# Tuning a nanobody against an HNH nuclease domain protein

An arginine on a helix near the target's N-terminus marks this site, its long, positively charged side chain one turn from a valine and a cysteine. The target is an HNH nuclease domain-containing protein from Hyphomicrobiales, and the binder is a nanobody. All structures here are computed, so every effect on binding is a prediction rather than a measurement.

Target sequence: MNAPLSRREAIRARIMVCVEIVDTGYVDASGQPSPCHIWTGPDSGSGRDGGYPRMSLDGQTVAVHIVNWTNEHGFIPGKKQLDHLCRTRRCIRDDHLEMVTHKQNQKRRDQALKTRRQACP

Starting nanobody: QLQLVESGGGLVQAGGSLRLSCTASGSVKRMGWFRQGPGKEREFVAYIHWSSGKPYYADSVKGRFTISRDNAKNTLYLQMNSLKSEDTAVYYCAALEYNDPPYEVVWGKGTRVTVSS

Numbering is sequential along each chain, with no antibody scheme, which makes that arginine target R14. Each trial changes the incumbent, the best binder so far, and is judged against it.

1. V105W puts a large aromatic ring in place of a valine. The starting design has no reliable pose, so the valine's partners are unknown. Predicted binding is reduced. The variant cannot be placed reliably either, leaving no contacts to explain the loss.

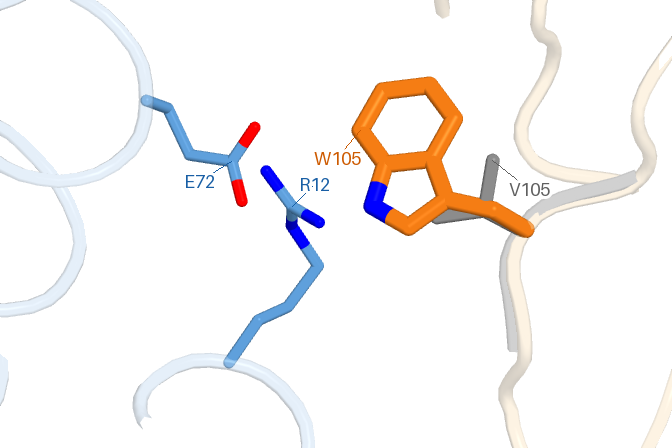
V105W near target R12 and E72, with the old binder laid onto the new pose; close-ups show the old side chain in gray, the new one in orange and target residues in blue. Here and below, any dashes link polar atoms that lie close in one sampled model; the text follows the consensus of the predictions, so the two can differ.

2. Y103P replaces a tyrosine of unknown contacts in the binder's third hypervariable loop. The modelled interaction gets weaker. Proline restricts the backbone and removes the aromatic ring, but the pose remains too uncertain to say whether either matters.

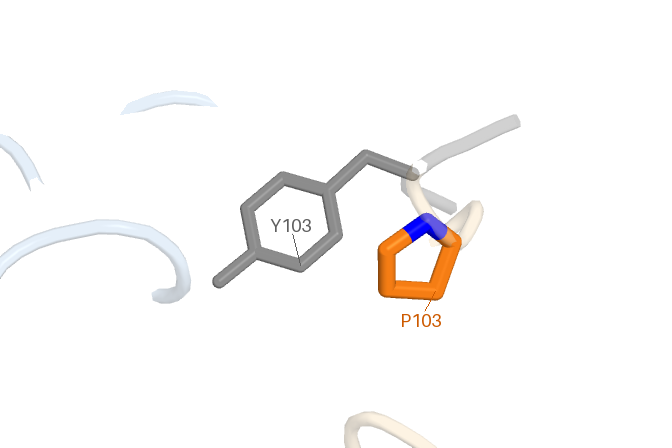
Y103P, with the old binder laid onto the new pose and no target residue close enough to draw.

3. R30L trades a charged arginine, its partners undetermined, for a hydrophobic leucine. This is predicted to be deleterious. No dependable pose emerges to suggest why.

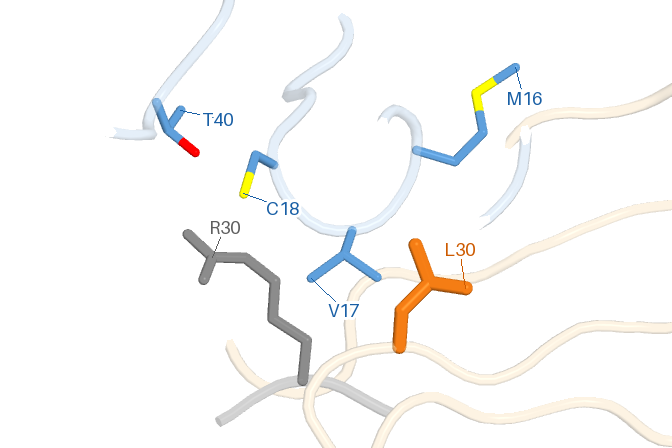
R30L with target M16, V17, C18 and T40.

4. K54T substitutes a short, neutral threonine for a lysine with no assignable contacts. Predicted binding is reduced. Placement is again uncertain, so the cause stays open.

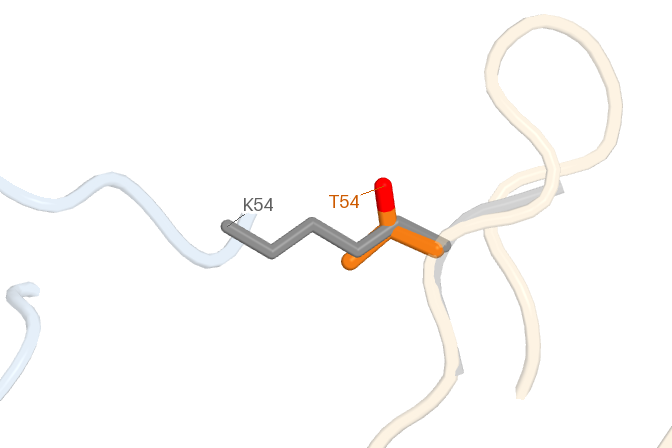
K54T, with the old binder laid onto the new pose and no target residue within drawing range.

5. Y47F/L96F removes a hydroxyl and enlarges a leucine, at positions whose partners are unknown. The modelled interaction weakens, and the start remains the incumbent. There is no trustworthy pose, and the two effects cannot be separated.

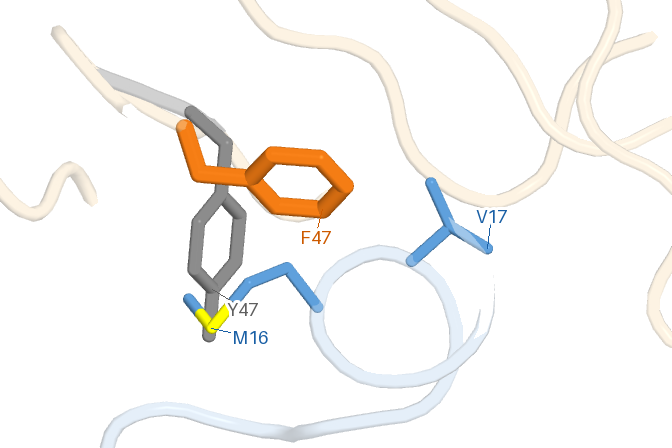
Y47F near target M16 and V17, with the old binder laid onto the new pose.

6. Y56H exchanges a tyrosine without defined contacts for the smaller histidine. Predicted binding is improved, and the variant becomes the incumbent. A credible pose appears, with binder H56 resting against target E20 and I21 and hydrogen bonding to the I21 backbone. A ring nitrogen probably suits this strand because it can meet the backbone at closer range than tyrosine's distant hydroxyl.

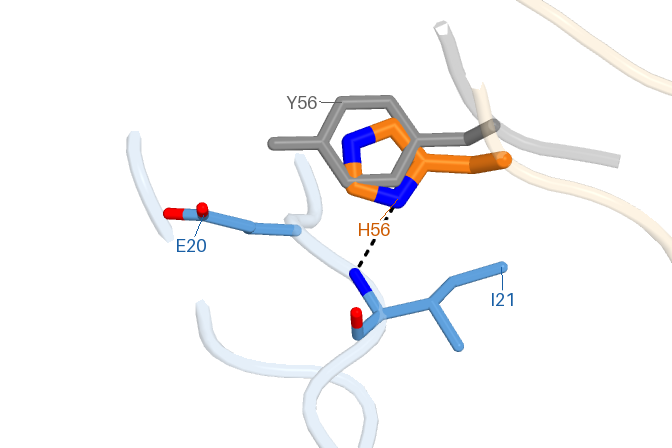
Y56H with target E20 and I21.

7. Y47N replaces a tyrosine that lies against target V19 and hydrogen bonds to its backbone. The modelled interaction gets much stronger, and the change is carried forward. Binder N47 bonds to the backbones of target M16 and V19 and touches V17, although binder R30 and F34 lose their contacts with that valine. A smaller side chain likely fits better where the target's helix gives way to a strand.

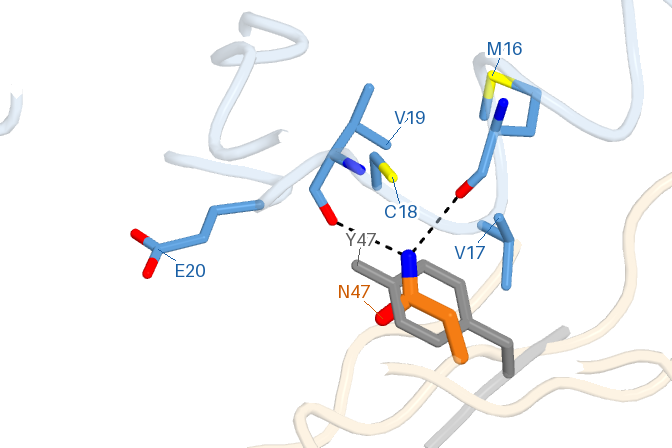
Y47N with target M16, V17, C18, V19 and E20.

8. P102D replaces a proline whose backbone hydrogen bonds to target R14. Predicted binding is essentially unchanged, so the incumbent stays. The aspartate only grazes target R14 and S56, and the backbone bond is gone. Merely putting an acid near the arginine appears insufficient.

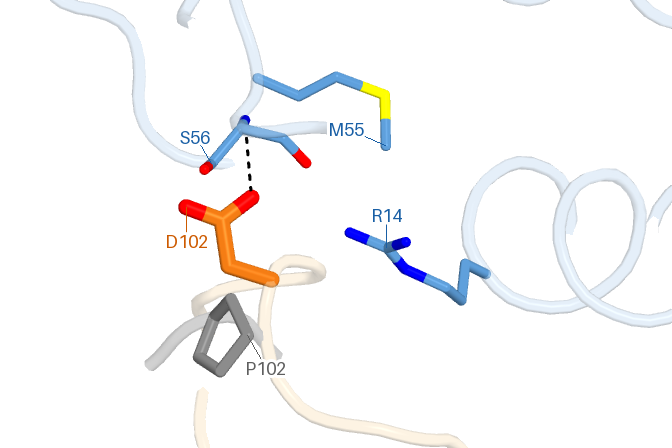
P102D with target R14, M55 and S56.

9. L96Y enlarges a leucine that sits against target V17. The change is predicted to be neutral and is not kept. The tyrosine hydrogen bonds to target R14 and also contacts V17, C18 and P42. Binder R30 and Y98 gain packing, but binder P102 loses its bond to target R14 and binder Y103 leaves target P42. These gains and losses may cancel.

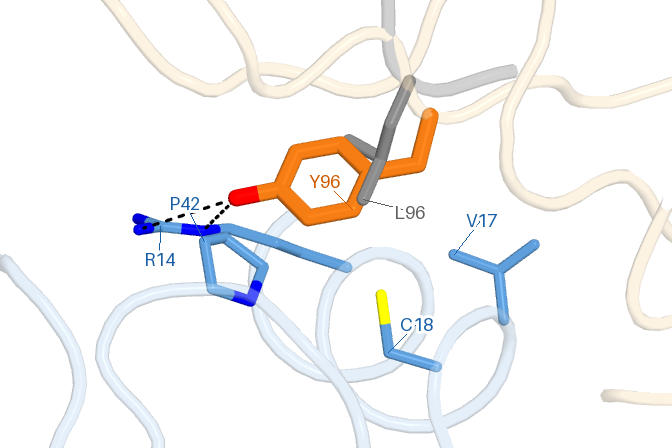
L96Y with target R14, V17, C18 and P42.

10. H49R/P101D alters two residues that have no consistent contact with the target. The pair is predicted to be beneficial, and both changes enter the incumbent. Binder D101 forms a salt bridge with target R14, hydrogen bonds to S44 and to the side chain and backbone of S56, and nestles against M55 and S56. Binder Y103 gains contacts with target R14 as binder P102 loses its bond there. Binder R49 only brushes target E20 and T40. The contacts suggest a good setting for an acid, but neither change is tested alone.

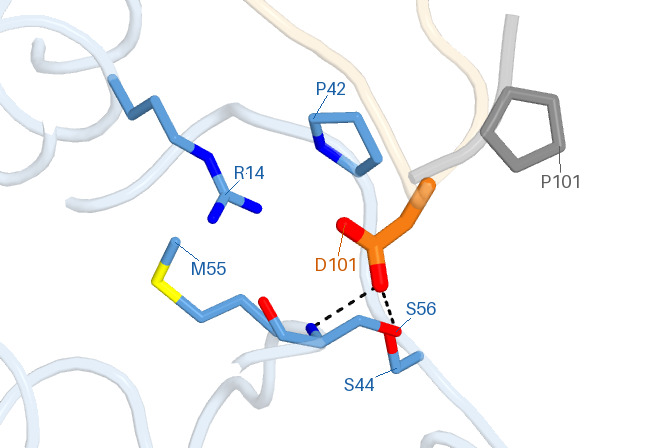
P101D with target R14, P42, S44, M55 and S56.

11. N47Y restores tyrosine where asparagine touches target V17 and bonds to the M16 and V19 backbones. Predicted binding is reduced. Tyrosine keeps the V19 bond but lacks the one to M16. Binder R30 and F34 regain contacts with target V17 without making up the difference, which suggests that the bulky ring forces a less favorable fit.

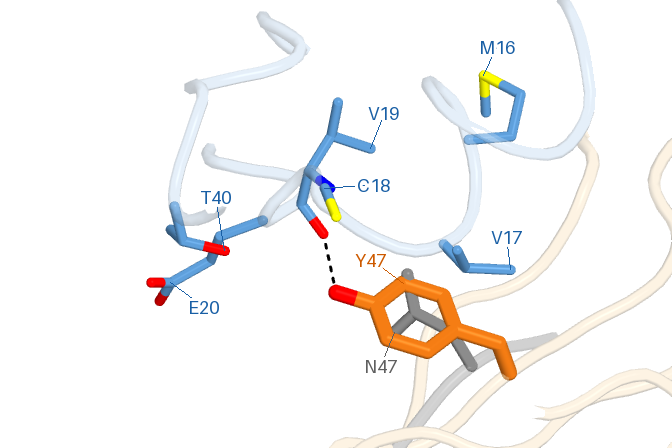
N47Y with target M16 through E20 and T40.

12. N47I swaps the same backbone-bonding asparagine for a compact hydrophobic residue. The modelled interaction is about as strong as before, and asparagine stays. Isoleucine touches target V17 but makes neither hydrogen bond, while binder F34 gains packing with target V17, and binder R30 and Y103 with target C18. Packing may compensate for the bonds, so modest size seems to matter more here than polarity.

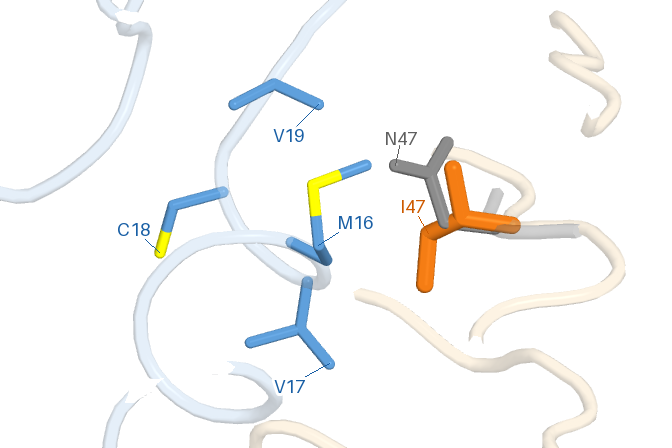
N47I with target M16, V17, C18 and V19.

13. G32F/D101M replaces a glycine that skims target V17 and the aspartate that engages target R14, S44, M55 and S56. Predicted binding is sharply reduced, and the pose becomes unreliable. Methionine cannot form the salt bridge, and phenylalanine may crowd the helix. Either or both could be responsible.

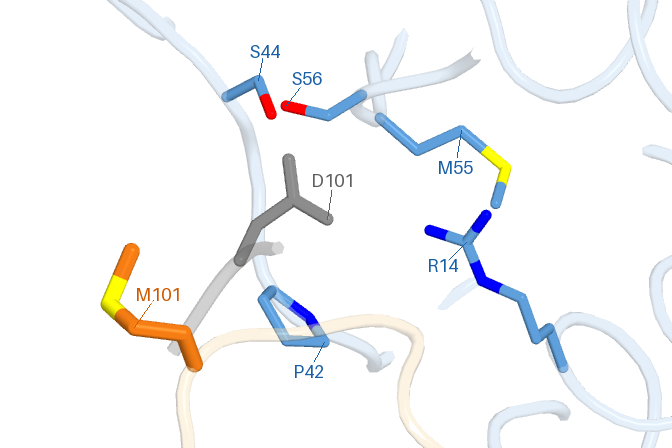
D101M laid onto the earlier design's pose, with target R14, P42, S44, M55 and S56.

14. H56Y returns tyrosine to the position where histidine contacts target E20 and I21 and bonds to the I21 backbone. The modelled interaction gets weaker. Tyrosine keeps the packing but bonds to E20 instead. Binder K54 loses its salt bridge with target E20, and binder R30 shifts its backbone bonding from target T40 to V17 and V19. Histidine seems to match the strand better while leaving its neighbors' pairings intact.

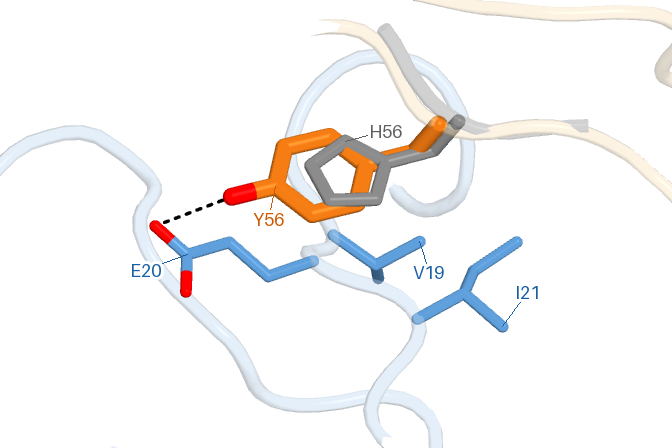
H56Y with target V19, E20 and I21.

15. N99I changes an asparagine that scarcely reaches target P42. It is predicted to be neutral and is set aside. Isoleucine is just as peripheral, which probably explains the tolerance, although binder R30 loses a hydrogen bond to target T40.

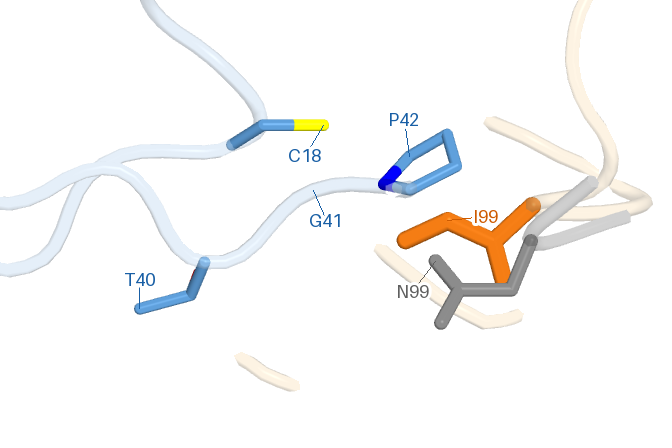
N99I with target C18, T40, G41 and P42.

16. M31V shortens a methionine in glancing contact with target V17. Predicted binding is effectively unchanged, and the incumbent stands. Valine makes the same marginal contact. Binder Y92 and K109 lose contacts with target N2, suggesting that these contribute little.

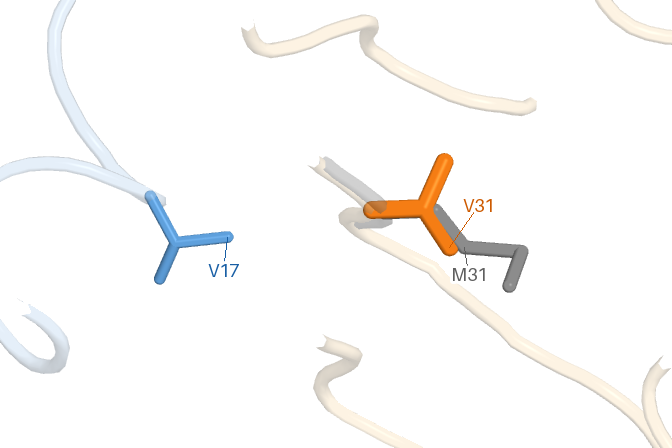
M31V with target V17.

17. N47D/L96D introduces acids at two positions that touch target V17, the first also bonding to the M16 and V19 backbones. The pair is predicted to be strongly deleterious, and no reliable pose remains. Burying charges against a valine and backbone carbonyls is likely costly, though the blame cannot be divided between the changes.

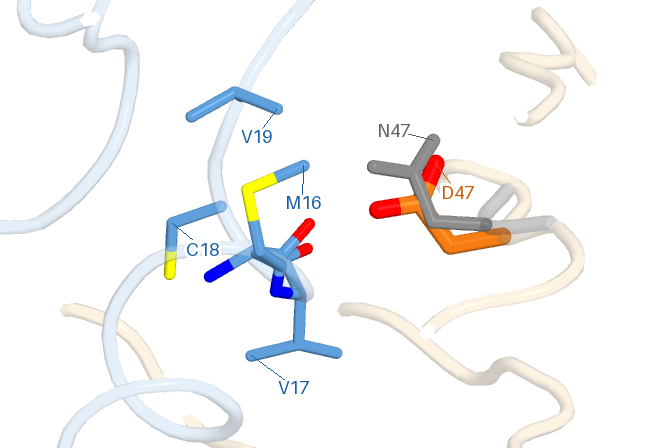
N47D laid onto the earlier design's pose, with target M16, V17, C18 and V19.

18. R30Q replaces an arginine that hydrogen bonds to both the side chain and backbone of target T40. The modelled interaction weakens. Glutamine keeps only the side-chain bond. Further away, binder R42 loses a bond to target R12, and binder E41 comes close to the like-charged target E9. Arginine's reach and multiple hydrogen-bond donors may help hold the binder's orientation.

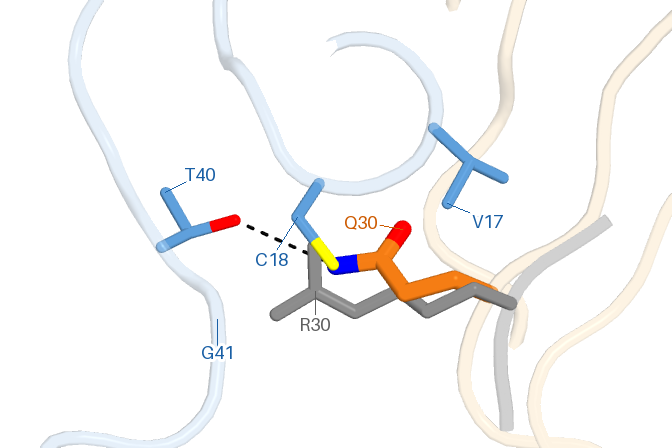
R30Q with target V17, C18, T40 and G41.

19. N47Y/Y103Q replaces the asparagine at target M16, V17 and V19, along with a tyrosine that hydrogen bonds to target R14 and lies against R14 and P42. Predicted binding is greatly reduced. Binder Y47 again lacks the bond to target M16, and binder Q103 hardly reaches target R14. Since N47Y alone costs less in trial 11, losing the tyrosine at 103 probably adds to the damage.

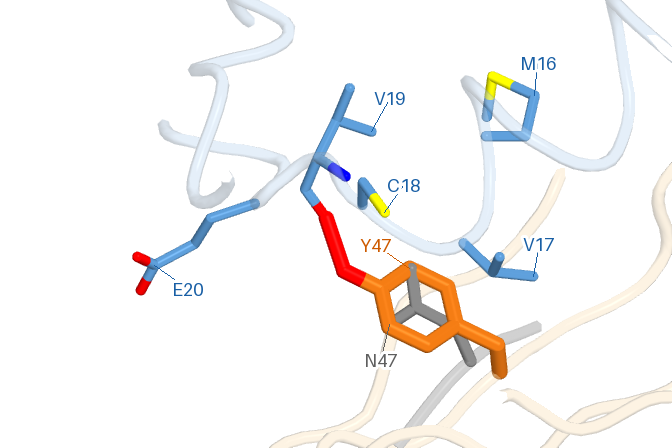
N47Y with target M16, V17, C18, V19 and E20.

The best design overall comes from trial 10 and carries Y47N/H49R/Y56H/P101D. Its predicted binding is greatly improved over the start, and its interface is modelled with confidence.

Final nanobody: QLQLVESGGGLVQAGGSLRLSCTASGSVKRMGWFRQGPGKEREFVANIRWSSGKPHYADSVKGRFTISRDNAKNTLYLQMNSLKSEDTAVYYCAALEYNDDPYEVVWGKGTRVTVSS

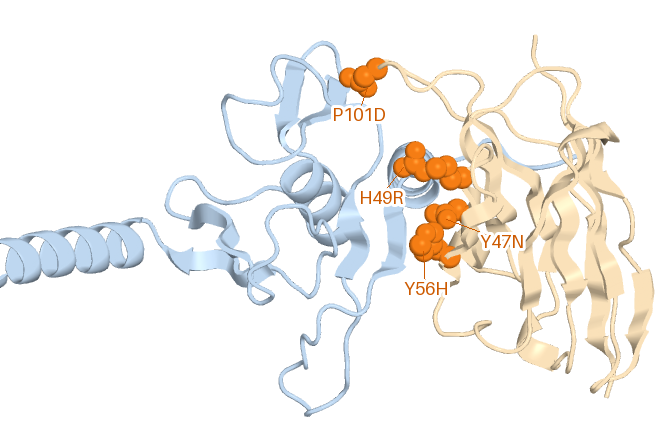
The final complex, with the target in pale blue, the binder in pale orange and side chains that differ from the start as orange spheres.

The predictions favor a binder that surrounds target R14, with aspartate at 101 for the salt bridge and the nearby serines, and tyrosine at 103 lying against the arginine. Along target M16 to I21, they favor a compact, uncharged residue at binder position 47, either asparagine or isoleucine, with histidine at 56 and leucine or tyrosine at 96. Binder R30 is preferred for reaching target T40, and binder K54 for pairing with target E20.

Binder F34, F44, V105 and W107 supply hydrophobic packing on and around the target helix, and binder E41 pairs with target R8 and R12, though of these only V105 is varied. Binder positions 31, 99 and 102 tolerate the changes tried without predicted gain. The predictions argue against tyrosine at 47 or 56, tryptophan at 105, and shortening R30, K54 or Y103. They weigh heavily against two further combinations: acids at both 47 and 96, and bulk at 32 together with loss of the acid at 101.